The target is a helix-turn-helix protein from Chitinophagaceae, and the sequence used here may be just one domain of it. The site is a patch of helix surface together with the loops next to it, and the binder is a 114-residue nanobody.

Target sequence: MARKAKQKVVIQTISDKEIDAIHLAIGKMLKERREALNATIDDFAYQVNISRSGLIRIEKGQDLTLRSLLKVVRGLGTTPEELFSAIPHKSSK

Starting nanobody: QVQLVESGGGLVQAGGSLRLSCAASGSTFEINIAGWYRQAPGKQRELVAAIFIKGIINYADSVKGRFTLSRDNAKNTVYLQMNSLKPEDTAVYYCNVAAGRRYWGQGTQVTVSS

Predicted starting complex, target first:
């Protein structure tokens, strides 16, 4: 009975620095898309049911919960799929 | 999945008025944003006016005071009343609806002659 070689699973990790860069990219995109709708922070936060300060932190690339992301993304008239597809992915070669 | 029917474009003299309408059908999604964009030859498509789900209306600075966006939720229809038209308003006007995804109309030509 021939044994198949074990297939090793490669576990890839993500650094805190890369996570921070993704938060900044998301925040910048969300801000740009809000401004393209000519919507102020106050009006947009009201429209999507998040606090003004919460929206400011998100746009600065600070903490972002999935709950807040879903509210903002729906309010921008897009989907999480489209948003994440727009995030640059860089190889550090 | 969402179909948009635009009407009301055409040729008009400067200072005149037009009313655009856009009826959305086939949607099973709540409409979050509805409004109008325009694109002049050689220019990027730009926001004209949009109404959000809670009723806030945003206008481009170039049309404030001349254009009025309104909504009939029972008919899933938005209207753009365009007064005091200028040659600079000449463009293809596109209805846009955000309901899970963004949907665009085919566009209607507005031409303002001097």

All structures and binding effects described here were computed, and none was measured. Numbering runs sequentially along each chain and follows no antibody scheme.

On the target, the site includes L37, D43, F44, Y46, Q47, R74 and L76 in helices, and N38, A39, N49, G77 and T79 in loops. The starting nanobody laid CDR2 across the stretch from L37 to N49, while CDR1 and CDR3 reached the segment from R74 to G77. Each step mutated the running best and was compared with it. Mutated residues are always the nanobody's.

Step 1 was K54->L in CDR2. The lysine lay against the target's Y46 and Q47, hydrogen bonding to the Y46 backbone, to N49 and, through its own backbone, to Q47. Predicted binding was reduced, and the starting design stayed. The variant could not be placed reliably on the target, but leucine has no polar tip, so lost side-chain hydrogen bonds are a plausible cause.

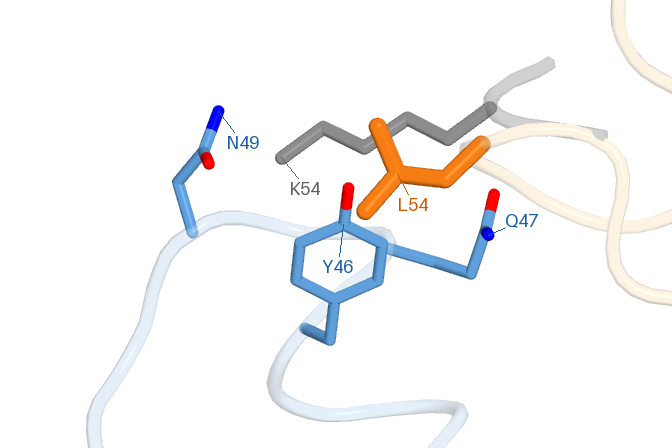
K54->L, laid onto the earlier design's pose, near Y46, Q47 and N49, with the old side chain gray, the new one orange and target residues blue. These views use one predicted model apiece and draw its polar contacts as dashes; the text follows the consensus of the predictions, so the two can differ.

Step 2, N32->Q, lengthened a CDR1 residue that touched the target's R74. The variant was expected to be a much stronger binder and became the running best. Q32 reached G77 as well as R74, and the nanobody's G100 and R101 gained backbone-to-backbone hydrogen bonds with G77. Two bonds were lost, from K54 to the target's N49 and from N58 to its L37 backbone. The extra methylene may have helped CDR3 settle against the G77 loop.

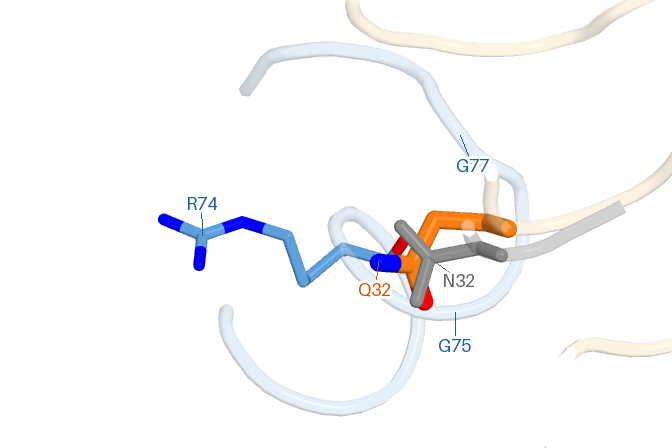
N32->Q beside the target's R74, G75 and G77.

Step 3 tried F52->I in CDR2, where the ring rested on the target's L37, A39, F44 and Q47. This was predicted to weaken binding greatly, and no dependable binding mode emerged. Isoleucine is hydrophobic too, but probably cannot cover the same surface as a flat ring.

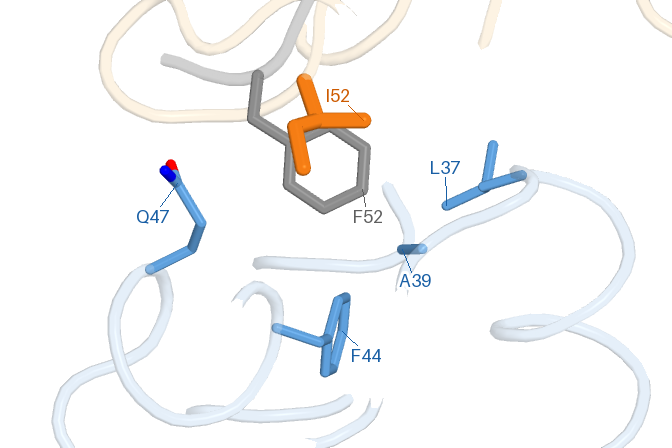
F52->I among the target's L37, A39, F44 and Q47.

In step 4, N58->D put a charge on a CDR2 residue that contacted the target's N38 and A39. The mutation was computed to be highly unfavorable, leaving the complex uncertain. Aspartate cannot donate a hydrogen bond to a backbone carbonyl, and the target's nearby D43 may have repelled it.

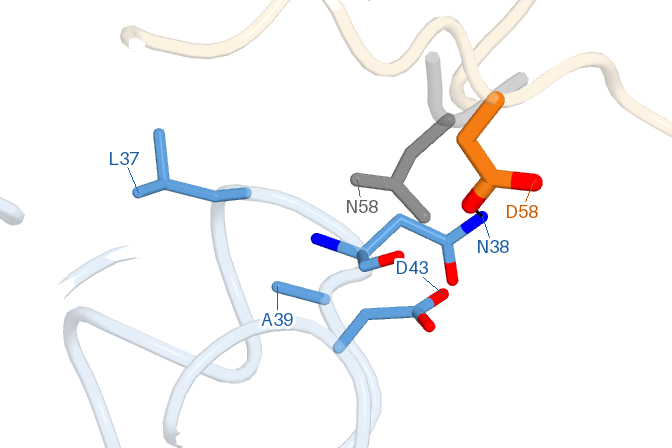
N58->D near the target's L37, N38, A39 and D43.

Step 5 replaced the same asparagine, still against N38 and A39, with N58->T. The design was predicted to bind better and was carried forward. T58 kept both contacts and restored a hydrogen bond to the target's L37 backbone. A short side chain with a hydroxyl seems well suited to this close approach to the main chain.

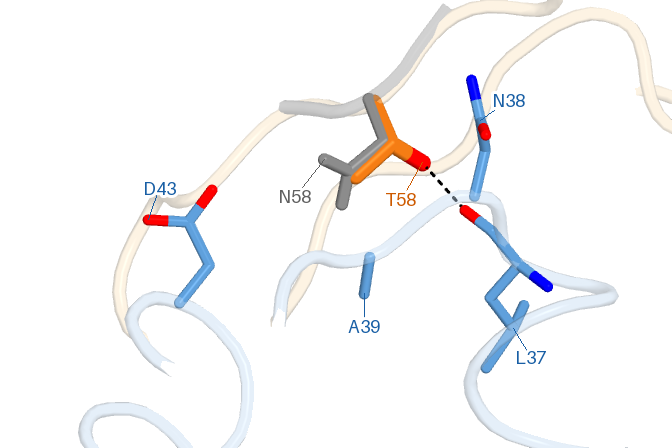
N58->T with the target's L37, N38, A39 and D43.

Step 6 was F52->H, at a ring now in contact with the target's L37, F44 and Q47. Predicted binding was sharply reduced, with no trustworthy placement of the nanobody. Histidine is smaller and more polar, so together with the isoleucine result this suggests that the patch needs a ring that is both large and hydrophobic.

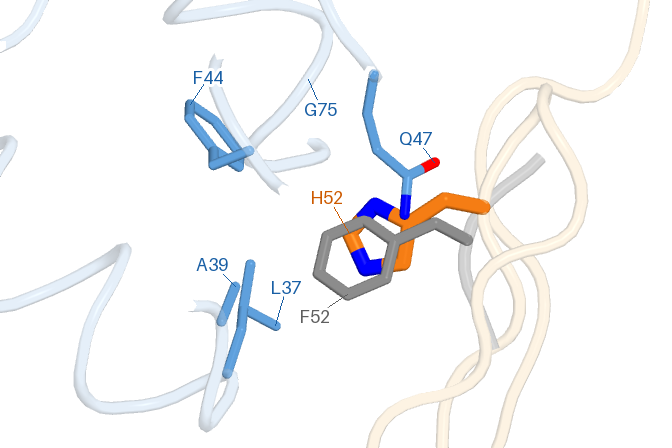
F52->H facing the target's L37, A39, F44, Q47 and G75.

Step 7 combined Q32->F with R101->G. The glutamine touched the target's R74 and G77, while the CDR3 arginine only grazed G77. The pair was expected to give a weaker binder and was dropped. F32 contacted R74 alone, G101 still grazed G77, and the backbone bond from G100 to G77 disappeared. New CDR2 contacts with the target's Q47 and N49 apparently did not compensate, though the two mutations cannot be judged separately.

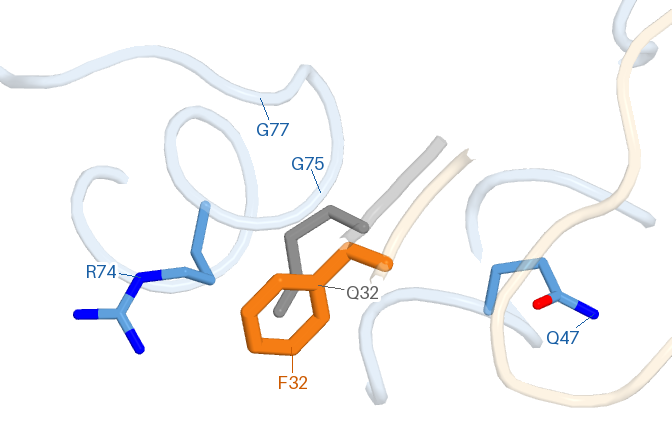
Q32->F near the target's Q47, R74, G75 and G77.

Step 8 paired Q32->N, at the contact with R74 and G77, with I53->V, at a CDR2 residue that just brushed the target's Q47. This variant was predicted to bind worse. V53 made a backbone hydrogen bond to Q47, and the nanobody's K54 and R102 regained bonds to N49 and the L76 backbone. However, N32 no longer reached G77, and G100 lost its bond there. That largely reversed the contact changes of step 2, making position 32 the likelier cause.

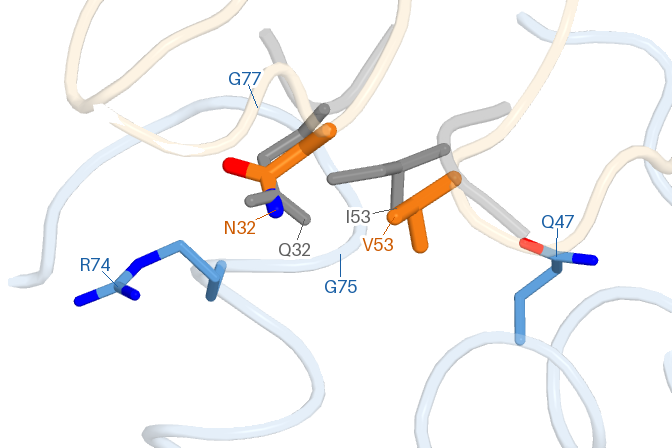
Q32->N and I53->V with the target's Q47, R74, G75 and G77.

Step 9, I56->N, changed a CDR2 residue lying against the target's D43 and Y46. It was computed to be unfavorable. N56 touched D43 and Q47 but left Y46, while F52 picked up the target's A39 and K54 bonded to N49. Losing a hydrophobic contact with the tyrosine may have outweighed those gains.

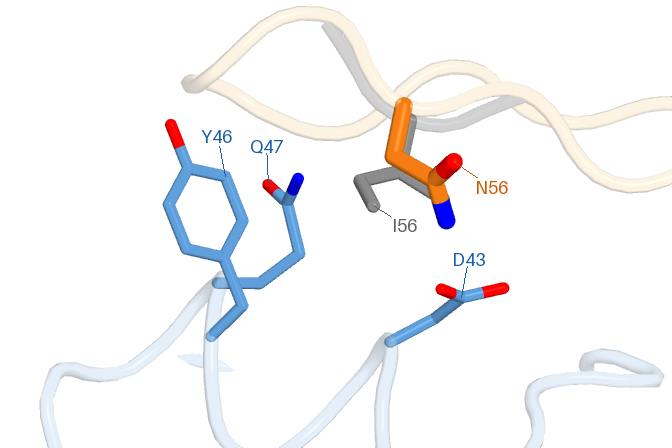
I56->N beside the target's D43, Y46 and Q47.

Step 10 made T58->Q, where threonine bonded to the target's L37 backbone and touched N38 and A39. The mutation was predicted to weaken binding. Q58 kept N38 and A39 but hydrogen bonded to D43 instead of L37. The longer side chain probably overshot the backbone partner.

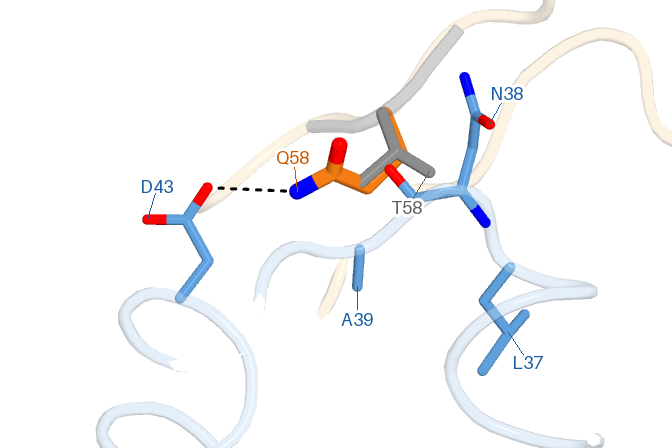
T58->Q near the target's L37, N38, A39 and D43.

Step 11 brought K54->Q and T58->A together. The lysine had contacts and hydrogen bonds with the target's Y46 and Q47, and the threonine held the L37 backbone beside N38 and A39. The result was expected to be a far weaker binder, and its position on the target was unresolved. Removing the charge and the hydroxyl could each have contributed.

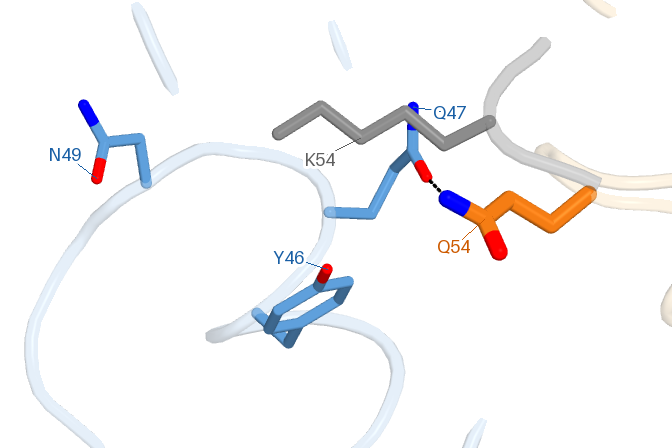
K54->Q with the target's Y46, Q47 and N49.

Step 12 joined I53->V, on the fringe of the target's Q47, with I56->F, against D43 and Y46. Predicted binding was reduced. V53 remained marginal, while F56 touched A39, D43 and Q47 but not Y46. T58 gained a bond to the target's N38 backbone and lost contact with A39. As with N56, leaving Y46 may have mattered, although this step did not isolate it.

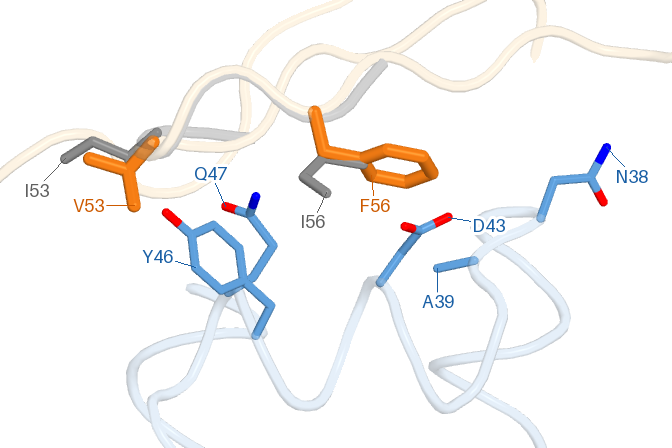
I56->F and I53->V near the target's N38, A39, D43, Y46 and Q47.

Step 13, T58->S, trimmed a methyl from the residue that bonded to the target's L37 backbone and touched N38 and A39. Predicted binding was essentially unchanged, and threonine stayed. S58 lost A39 but kept N38 and the L37 bond, which suggests that the hydroxyl counts for more than the methyl.

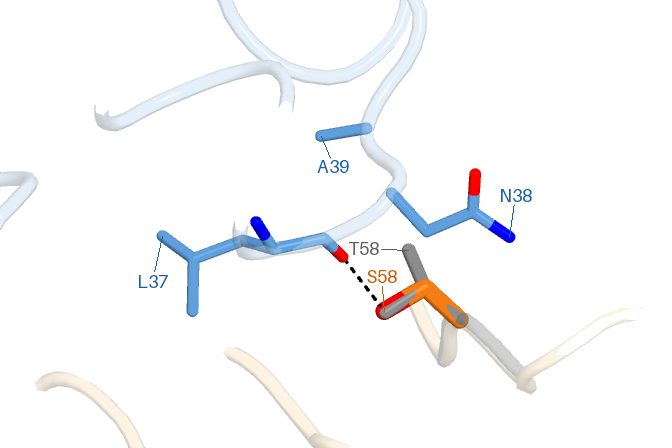
T58->S beside the target's L37, N38 and A39.

Step 14 applied K54->L to the running best, whose lysine bonded to the target's Y46 and Q47 but no longer to N49. The variant was predicted to bind much worse and again could not be placed with confidence. Lysine's value therefore seems not to depend on N49, and may lie in its bond to the Y46 backbone.

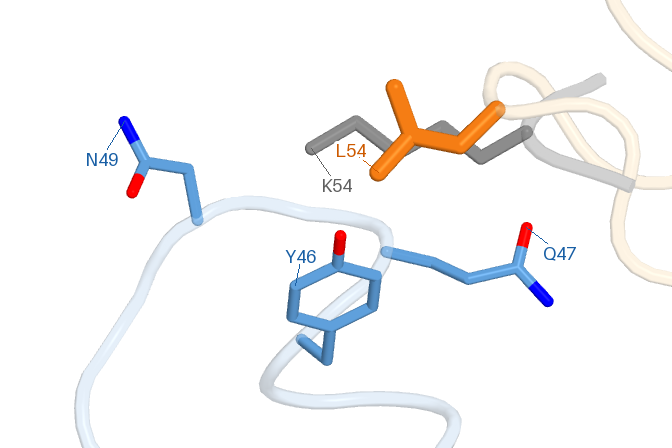
K54->L near the target's Y46, Q47 and N49.

Step 15 introduced F29->D and I53->R. The CDR1 phenylalanine had no consistent contact with the target, and the isoleucine only skimmed Q47. Predicted binding was improved, and the pair joined the running best. D29 still had no lasting contact and R53 only skimmed Q47, so the contacts do not explain the gain.

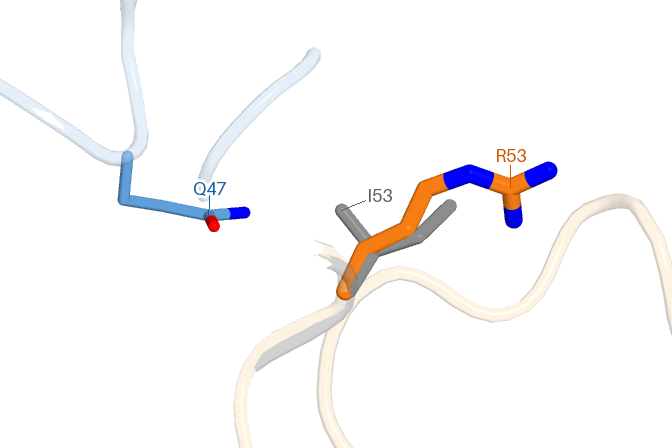
I53->R next to the target's Q47.

Step 16 was I33->L with A98->I. In CDR1, I33 sat against the target's L37 and L76, and in CDR3, A98 touched G77. The combination was computed to be strongly unfavorable. L33 kept only L37. I98 still touched G77, but Q32 lost it, as did the backbone bonds that A99 and G100 had been making. Small gains at F52 and R102 did not offset this. Bulk at 98 may have pushed CDR3 off the loop, or losing L76 may have loosened the fit.

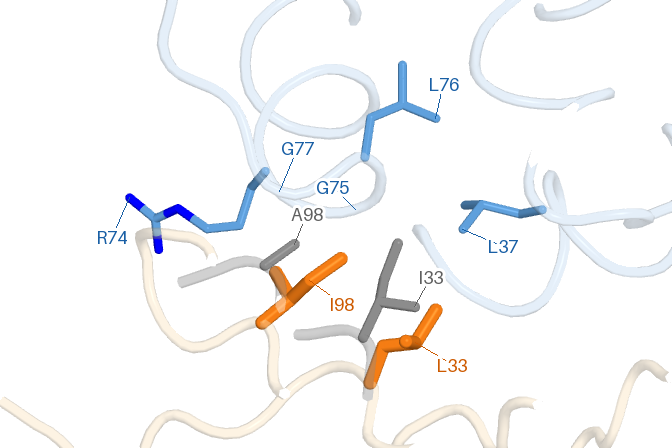
A98->I and I33->L with the target's L37, R74, G75, L76 and G77.

Step 17 restored two starting residues with Q32->N and T58->N. The glutamine touched the target's R74 and G77, and the threonine engaged L37, N38 and A39. This was predicted to weaken binding severely. N58 kept all of threonine's contacts, including the L37 bond, so that bond alone cannot explain threonine's earlier advantage. N32 made only glancing contact with Q47 and R74. The nanobody's A99 and G100 lost their bonds to G77, while K54 and R102 regained theirs to N49 and L76, echoing step 8.

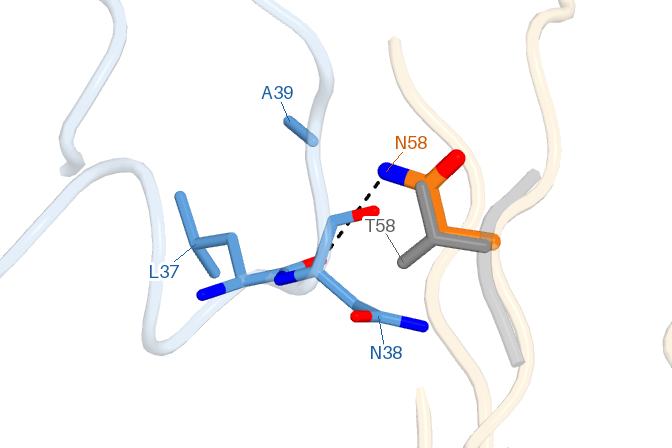
T58->N beside the target's L37, N38 and A39.

Step 18 tested R53->V, at a residue in faint contact with the target's Q47. Predicted binding stayed about level, and arginine was retained. V53 was equally peripheral, though F52 lost the target's F44 and K54 lost its backbone bond to Q47. Arginine thus seems dispensable, hinting that D29 contributed in step 15, although it was never tested alone.

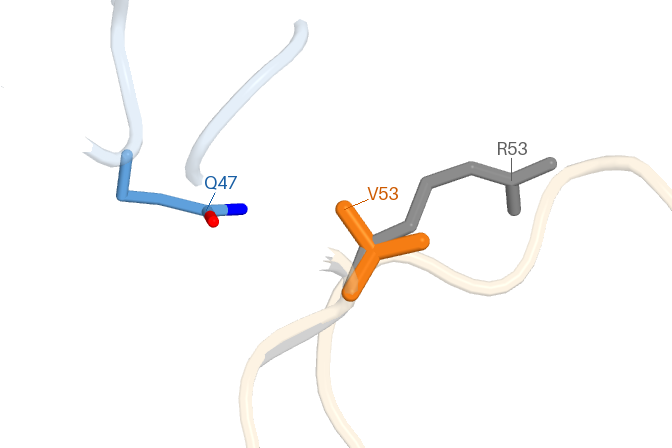
R53->V next to the target's Q47.

Step 19 was G100->H, at a CDR3 residue bonded backbone to backbone with the target's G77. The mutation was computed to be roughly neutral and was not kept. H100 preserved that bond and added contact with T79, while F52 picked up A39. A main-chain bond can presumably survive a new side chain if there is room for it.

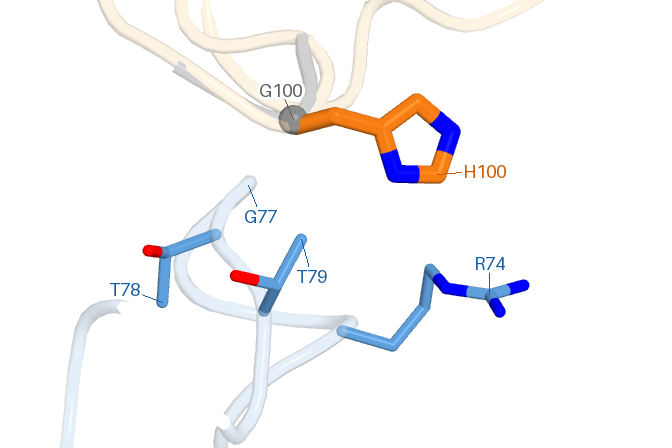
G100->H near the target's R74, G77, T78 and T79.

The best design overall came from step 15 and carried F29->D, N32->Q, I53->R and N58->T. It was expected to be a far stronger binder than the start, and its interface was predicted with confidence.

Final nanobody: QVQLVESGGGLVQAGGSLRLSCAASGSTDEIQIAGWYRQAPGKQRELVAAIFRKGIITYADSVKGRFTLSRDNAKNTVYLQMNSLKPEDTAVYYCNVAAGRRYWGQGTQVTVSS

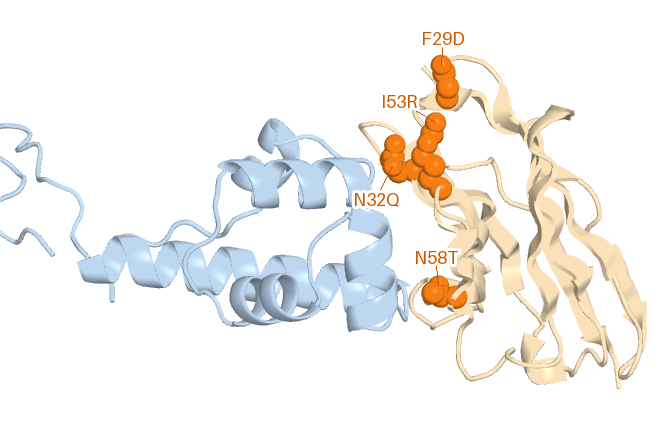
The whole final complex, with the target pale blue, the nanobody pale orange and the side chains that differ from the start as orange spheres.

For this target, the predictions favor a nanobody that holds the G77 loop with the backbone of CDR3 residues 99 and 100, supported by glutamine at 32 reaching both R74 and G77. They favor phenylalanine at 52 over the target's L37, F44 and Q47, lysine at 54 bonding to the Y46 backbone, isoleucine at 56 against D43 and Y46, and threonine or serine at 58 beside the L37 backbone. Isoleucine at 33 and alanine at 98 look worth keeping, though they were only changed together. Positions 53 and 100 appear more tolerant, and aspartate at 29 may help for reasons unknown.

The predictions argue against a smaller or more polar residue at 52, leucine at 54, asparagine at 32 or 56, and an acidic or long side chain at 58. They also disfavor giving up the backbone bonds to G77, since every variant that lost them without replacement was predicted to bind worse, despite new contacts elsewhere.